Substitutions in a minibinder against a recombinase family protein

The binder covers an exposed strand and the neighbouring helix of a recombinase family protein from Eubacteriales, a surface of hydrophobic side chains bordered by charged ones. The 82-residue minibinder pairs its first strand with the target strand and lays its first helix alongside. All structures and binding outcomes here are computed, not measured.

Target sequence: METPVRIAIYTRVDTADQADIAFNFQERLLEAYAKKQGYEVVVSIRDIGNGLSCDRLGLNALLEISPHQVQGVLVKNVDRIGRDLIQVKNWIEQFETPGRKVLSMDDSMTFIRAIQRS

Starting binder: QPVEYFSRKEILRELLRILLRLLEELLREAEEKGKPRRATLTVEEEEVEDESGRRPVRYYRIRLRRDGGEPEVIYEFYEYEQ

Modelled complex:
């Protein structure tokens, strides 16, 4: 029996004005990408808020979902997580426990994970 | 009317409870119906002033849309300063 990888998709827009249009655009791209990769999207988390801090309720809720139920989160690019790469990297490290991965359409996650302070 | 305020930890606890119930329902429905069902959780936060007008507080509105349905507001609350 085939068990598909279950993922969340995560989107963010800065303000509520015309947020539905922007969310729908991002989600359409993410759902097409997920289908091509064979991922099953089980939940969509949408945050309305700027990316200056990764301390947002939607991102925090993703950290708490069981890795048995959701094995990944897919974003269009990592700036949806936040605008500060140090904070983004910290969030990714918190999310990526065994059995969970951050996935991105537009970024090399290998490169993102390799970024070091120096 | 009094406005309910919550700490960030209380807000996260409530959101987690909503998400866990939602995931359990989706998994149960998928088993019974043979197809996954999807839900969308939208978190909107807005900075407003408290009742005294001295300090910003955060207002949250959480909407849930089940696959094929209309979005509904399921929670509204304020986060108080620590």
């Amino acid at each position: 029996m085939e068990t598909p990888v279950r993922i969340a998709i995560y989107t963010r827009v800065d303000t509520a004005d015309q947020a539905d249009i922007a969310f729908n655009f991002q989600e359409r791209l993410l759902e097409a990408y997920a289908k091509k990769q064979g991922y099953e999207v089980v939940v969509s988390i949408r945050d309305i808020g700027n990316g200056l801090s990764c301390d947002r309720l939607g991102l925090n809720a993703l950290l708490e979902i069981s890795p048995h139920q959701v094995q990944g989160v897919l974003v269009k690019n990592v700036d949806r997580i936040g605008r500060d790469l140090i904070q983004v990297k910290n969030w990714i490290e918190q999310f990526e426990t065994p059995g969970r991965k951050v996935l991105s359409m537009d970024d090399s996650m290998t490169f993102i994970r390799a970024i070091q302070r120096s | 009317q009094p406005v309910e305020y919550f700490s960030r930890k209380e807000i996260l606890r409530e959101l987690l409870r909503i998400l866990l119930r939602l995931l359990e329902e989706l998994l149960r429905e998928a088993e019974e119906k043979g197809k996954p069902r999807r839900a969308t959780l939208t978190v909107e936060e807005e900075e407003v002033e408290d009742e005294s007008g001295r300090r910003p507080v955060r207002y949250y509105r959480i909407r849930l849309r089940r696959d094929g349905g209309e979005p509904e507001v399921i929670y509204e609350f304020y986060e108080y300063e620590q």

Each mutant is built on and compared with the working design, the best binder so far. Target residues are labelled as such; all others belong to the binder.

The T40Q+V43W mutant is predicted to be a far worse binder than the starting design. W43 still touches target L57 but loses the backbone hydrogen bonds to target R46 and I48, and Q40 loses contact with target R46. The bulky indole may pry the paired strands apart.

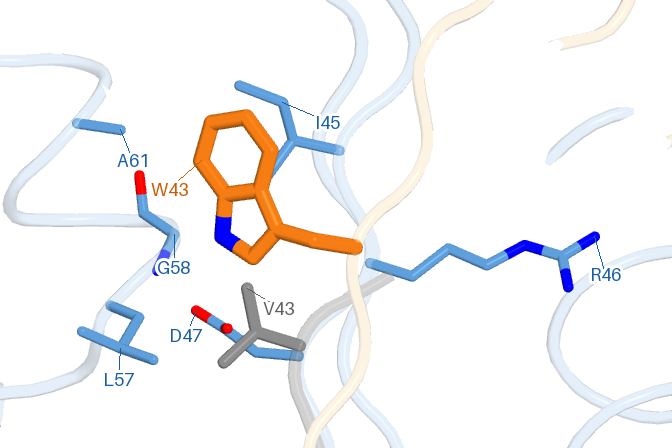
V43W near target R46, D47 and L57, with the old side chain gray, the new one orange and target residues blue. Each close-up shows one of several predicted models, with close polar atoms joined by dashes; the discussion ignores those that don't recur across predictions.

Introduced into the starting design, Q1S+L16T is a large improvement in predicted binding, and this mutant becomes the working design. Position 1 has no steady target contact before or after, T16 lies against target E64 as leucine did, and L26 gains contact with target V42. A smaller residue may fit better beside the glutamate, though the contacts hardly explain so large a gain.

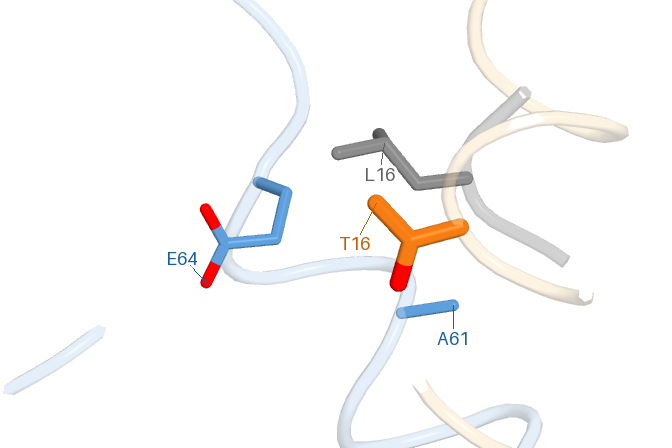
L16T beside target A61 and E64.

Introducing R8L+L23N+R37I+T40S sharply lowers predicted affinity. L8 cannot keep arginine's salt bridge to target D55, and N23 leaves the hydrophobic patch of target V43, I65 and V70 to hydrogen-bond with the backbone of target V42. S40 loses target R46. The binder shifts, perhaps because its helix has lost anchors at both ends.

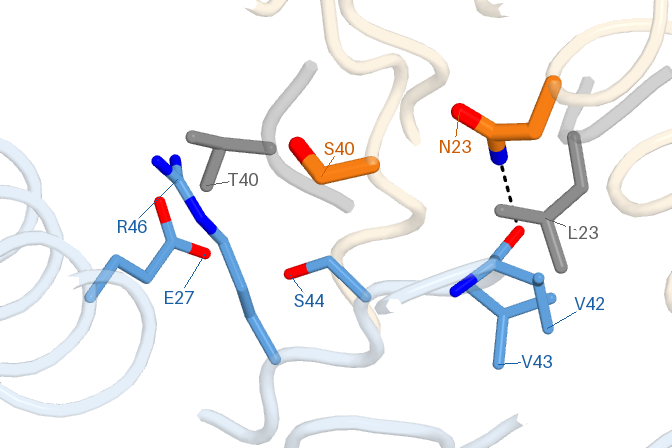
L23N and T40S near target V42, V43, S44 and R46, with the old binder laid onto the new pose.

L15I+L23W+P36L+E44V is expected to weaken binding greatly. W23 rests on target R6, V42 and Q69 instead of leucine's hydrophobic patch, suggesting that it is too large to fit there. I15 loses target A61, L36 trades target E40 for target V42, and V44 keeps target I48.

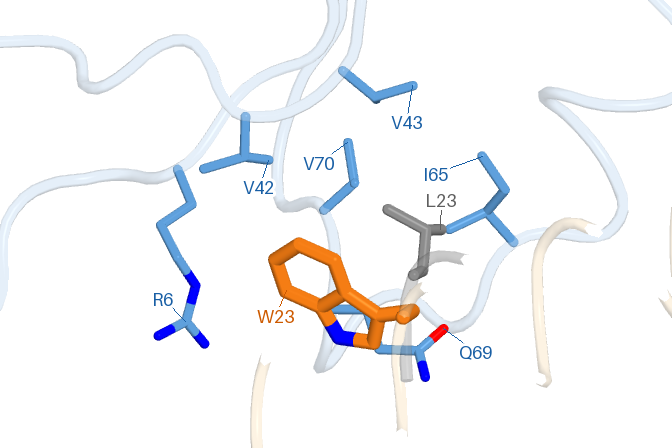
L23W among target R6, V42, I65 and Q69.

The R8P+L12K+L23K+L26W mutant is modelled as a far worse binder than the working design. P8 loses the bonds to target D55, K12 no longer covers target L57 and N60, and K23 leaves the hydrophobic patch for target Q69. W26 makes only glancing contact. Charged lysines probably substitute poorly for leucines that shield nonpolar surface.

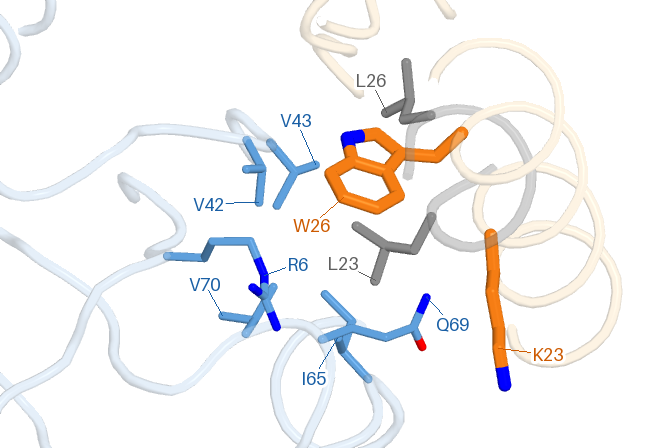
L23K and L26W near target R6, V42, I65 and Q69.

T16V+L20R+E24R+E49A is a roughly neutral change for predicted binding and is not carried forward. V16 keeps target E64 and adds target A61, while R20 hydrogen-bonds to the backbone of target E64. Positions 24 and 49 make little or no contact. Valine resembles threonine in shape, so size may matter more than the hydroxyl at position 16.

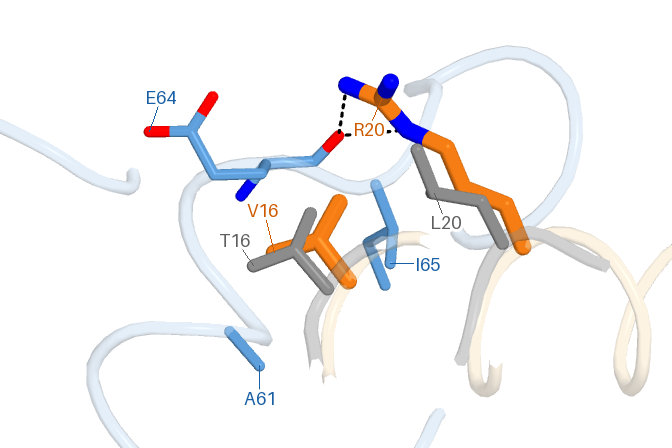
T16V and L20R beside target A61, E64 and I65.

Introducing L15M+L22E greatly reduces computed affinity. M15 keeps target L57 but loses target A61, and E22 gives up leucine's light contact with target V43. L23, L26 and L41 also lose hydrophobic contacts, so a longer side chain or a new charge may be unsettling the surrounding packing.

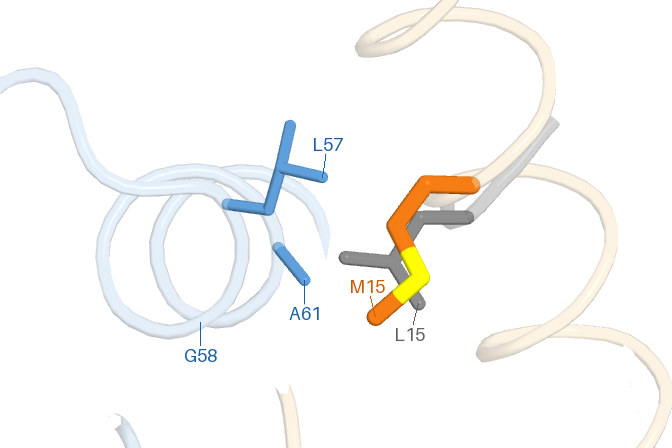
L15M beside target L57, G58 and A61.

L20R+A39G is expected to weaken binding. R20 again bonds to the backbone of target E64. G39 keeps the backbone pairing with target S44 but not with target V42, and L41 loses target I45. Glycine's flexibility may loosen the strand in this setting, although its effect is not isolated.

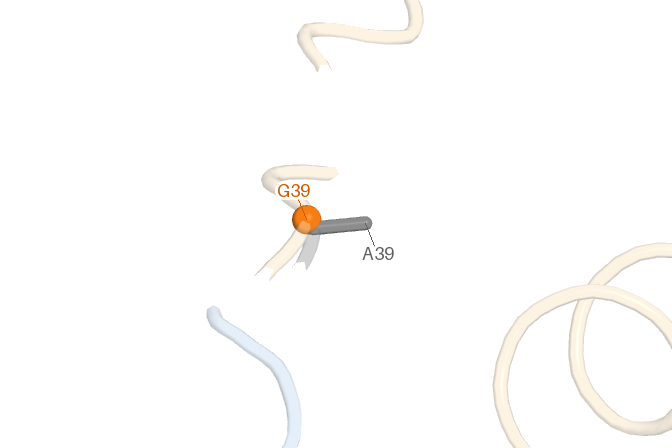
A39G, with no target residue close enough to be drawn.

The L23H+L41S mutant is predicted to bind far worse than the working design. It cannot be placed reliably on the target, so its contacts are unknown. L23 had covered target V43, I65 and V70, and L41 target I45; polar replacements plausibly weaken packing from both helix and strand.

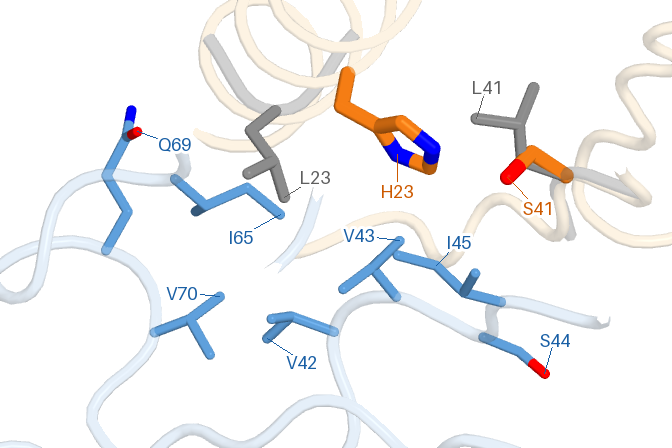
L23H and L41S with target V43, I45, I65 and V70.

L19M+L27I+Y60L+R65Q is a setback for modelled binding. M19 retains target I45, A61 and I65, I27 retains target R6 and Q69, and L60 retains target L57. Q65 even removes a positive charge near target R46. These contacts do not explain the decline.

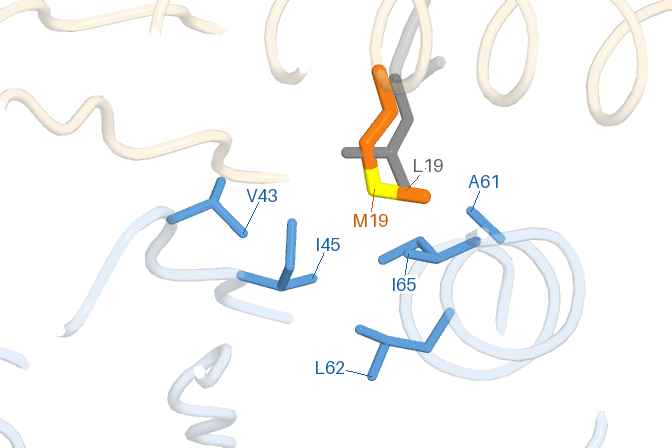
L19M among target I45, A61 and I65.

Introducing L19K+E24V+P36A+A39S lowers predicted affinity by a wide margin. K19 hydrogen-bonds to the backbone of target L57 but loses target I45 and I65, and S39 no longer pairs with target V42. V24 and A36 engage target Q69 and E40 more closely, but burying a charge at position 19 probably costs more than these contacts return.

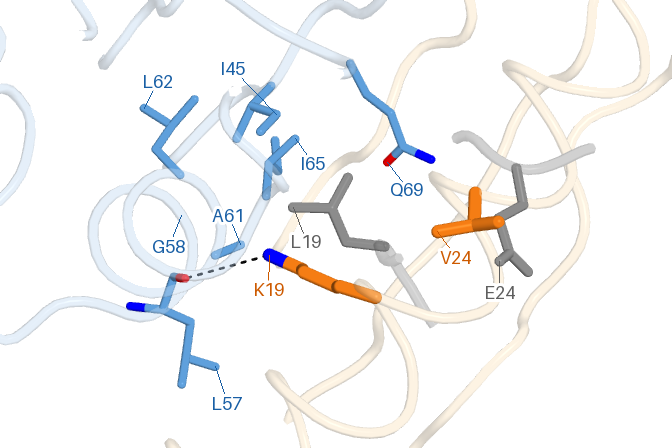
L19K and E24V near target I45, L57, A61 and Q69.

L20A+Y60K is expected to weaken binding severely. Position 20 makes only faint contact either way. K60 still touches target L57, but L12 no longer does. Tyrosine's ring may support the hydrophobic cluster around that target leucine better than a flexible, charged lysine can.

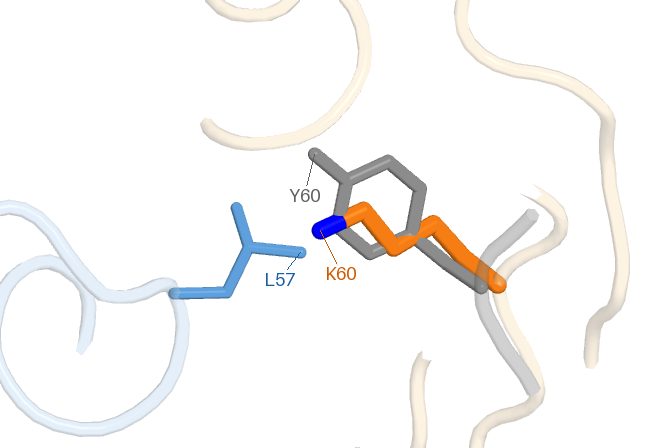
Y60K beside target L57.

The L19N+L22I+L26K+T42S mutant is computed to be a far worse binder than the working design. No dependable binding arrangement emerges. L19 had contacted target I45, A61 and I65, and L26 target V42, nonpolar surfaces that asparagine and lysine are unlikely to suit.

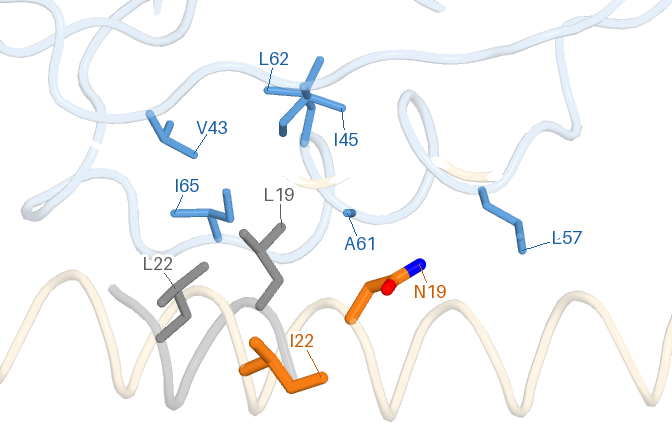
L19N and L22I with target V43, I45, A61 and I65.

R37A+L41I is about neutral for predicted binding, and the working design is unchanged. I41 preserves leucine's backbone bonds to target S44 and R46 and its contact with target I45, while A37, like arginine, only brushes target V42. A hydrophobic side chain of the same size appears sufficient at position 41.

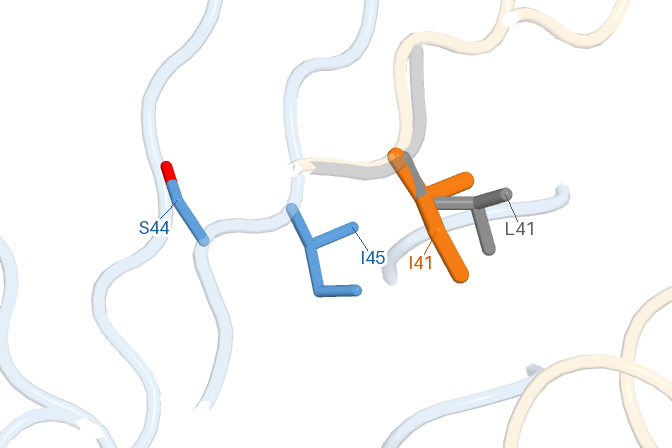
L41I beside target S44 and I45.

Introducing L19Y+P36R+V43Q+E44W steeply lowers modelled affinity. The binder's position becomes uncertain, so only the old contacts offer clues. Tyrosine may crowd the space L19 filled among target I45, A61 and I65, and polar glutamine may be a poor replacement for V43 against target L57.

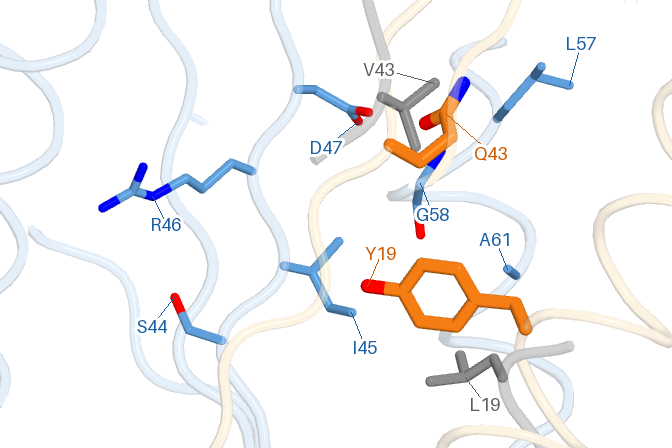
L19Y and V43Q near target I45, L57 and A61, with the mutant laid onto the earlier design's pose.

L27E+R37I is expected to weaken binding. L27 lay against target R6 and Q69, whereas E27 only grazes target R6 and forms no salt bridge. I37 remains marginal, and L26 loses target V42. Here the glutamate seems to surrender packing without gaining a polar partner.

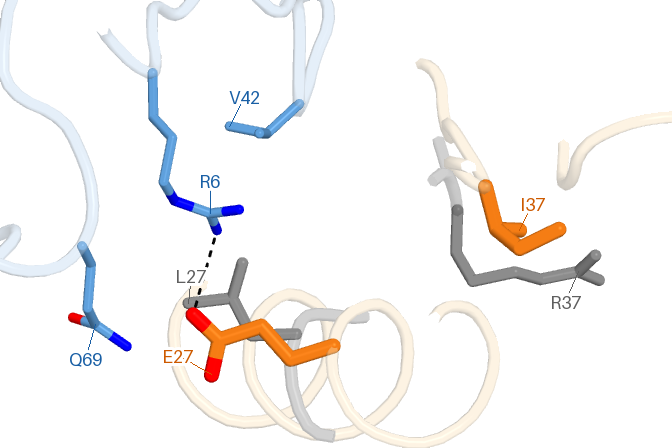
L27E and R37I near target R6, V42 and Q69.

The R8E+E24Y+R37F+A39V mutant is predicted to be a much poorer binder than the working design. E8 loses the salt bridge and hydrogen bond to target D55, which probably now repels it. F37 and V39 add packing against target V42 and V43, respectively, but L15, L19 and L23 all lose hydrophobic contacts.

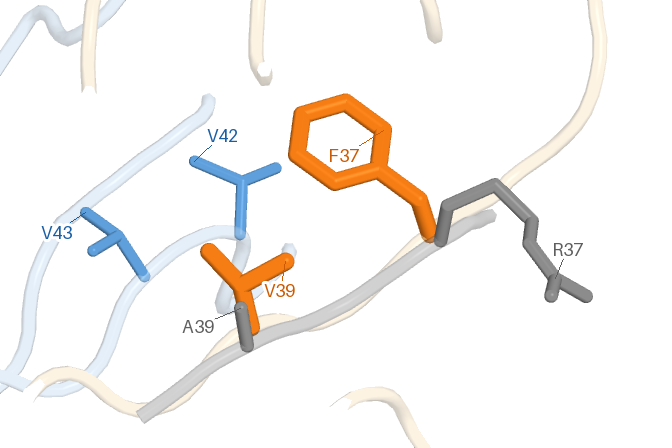
A39V and R37F beside target V42 and V43.

L15V+L22F+L27E+A39G is an improvement in predicted binding, and this mutant becomes the working design. E27 replaces leucine's packing with a salt bridge to target R6 and a hydrogen bond to target Q69. V15 keeps target L57 but loses target A61, F22 only skims target V43, and G39 again loses its pairing with target V42. L27E and A39G each appeared in a poorer mutant, so context seems to matter: V15 or F22 may let the helix settle where E27 can reach its partners, but no substitution is isolated.

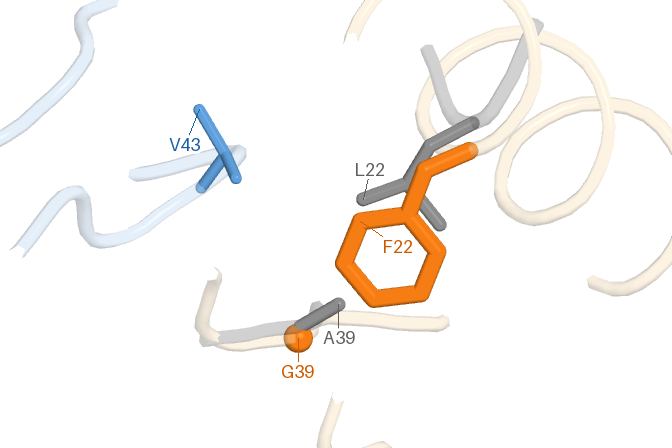
A39G and L22F near target V43.

Introducing L20K+R38W+G39W+T42D greatly lowers predicted affinity. W38 loses arginine's salt bridge to target E31 and its contact with target V41, and W39 loses the backbone bond to target S44. K20 keeps target I65. D42 gains a salt bridge to target R46, apparently too little to offset the disruption at the start of the strand.

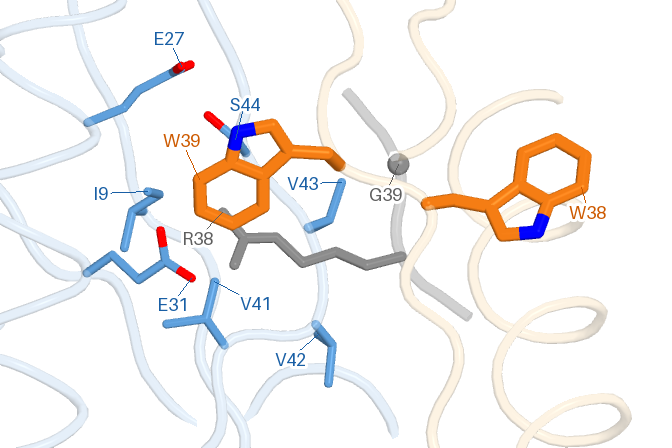
R38W and G39W near target E31, V41, V42 and S44.

The best design overall carries Q1S+L15V+L16T+L22F+L27E+A39G. It is predicted to bind far better than the starting design, through a confidently modelled interface.

Final binder: SPVEYFSRKEILREVTRILLRFLEELEREAEEKGKPRRGTLTVEEEEVEDESGRRPVRYYRIRLRRDGGEPEVIYEFYEYEQ

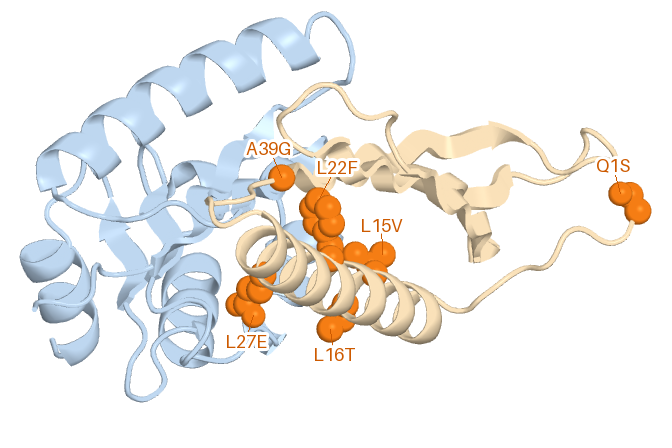
The final complex, with the target pale blue, the binder pale orange and side chains that differ from the start as orange spheres.

The predictions favor a binder that pairs its backbone at positions 39, 41 and 43 with target S44, R46 and I48 and covers the adjacent nonpolar surface with moderately sized hydrophobic residues. That means leucine at 12, 19 and 23, valine at 43, and leucine or isoleucine at 41, supported by Y60 against target L57 and a compact threonine or valine at 16. At the rim they favor complementary charges: R8 for target D55, R38 for target E31, and E27 for target R6, the last only in the company of V15, F22 and G39.

Because substitutions came in groups, the warnings are inferences. The predictions disfavor polar, charged or large aromatic residues at 19, 23 and 43, removal of the arginine at 8 or 38, and bulky side chains that interrupt the strand pairing.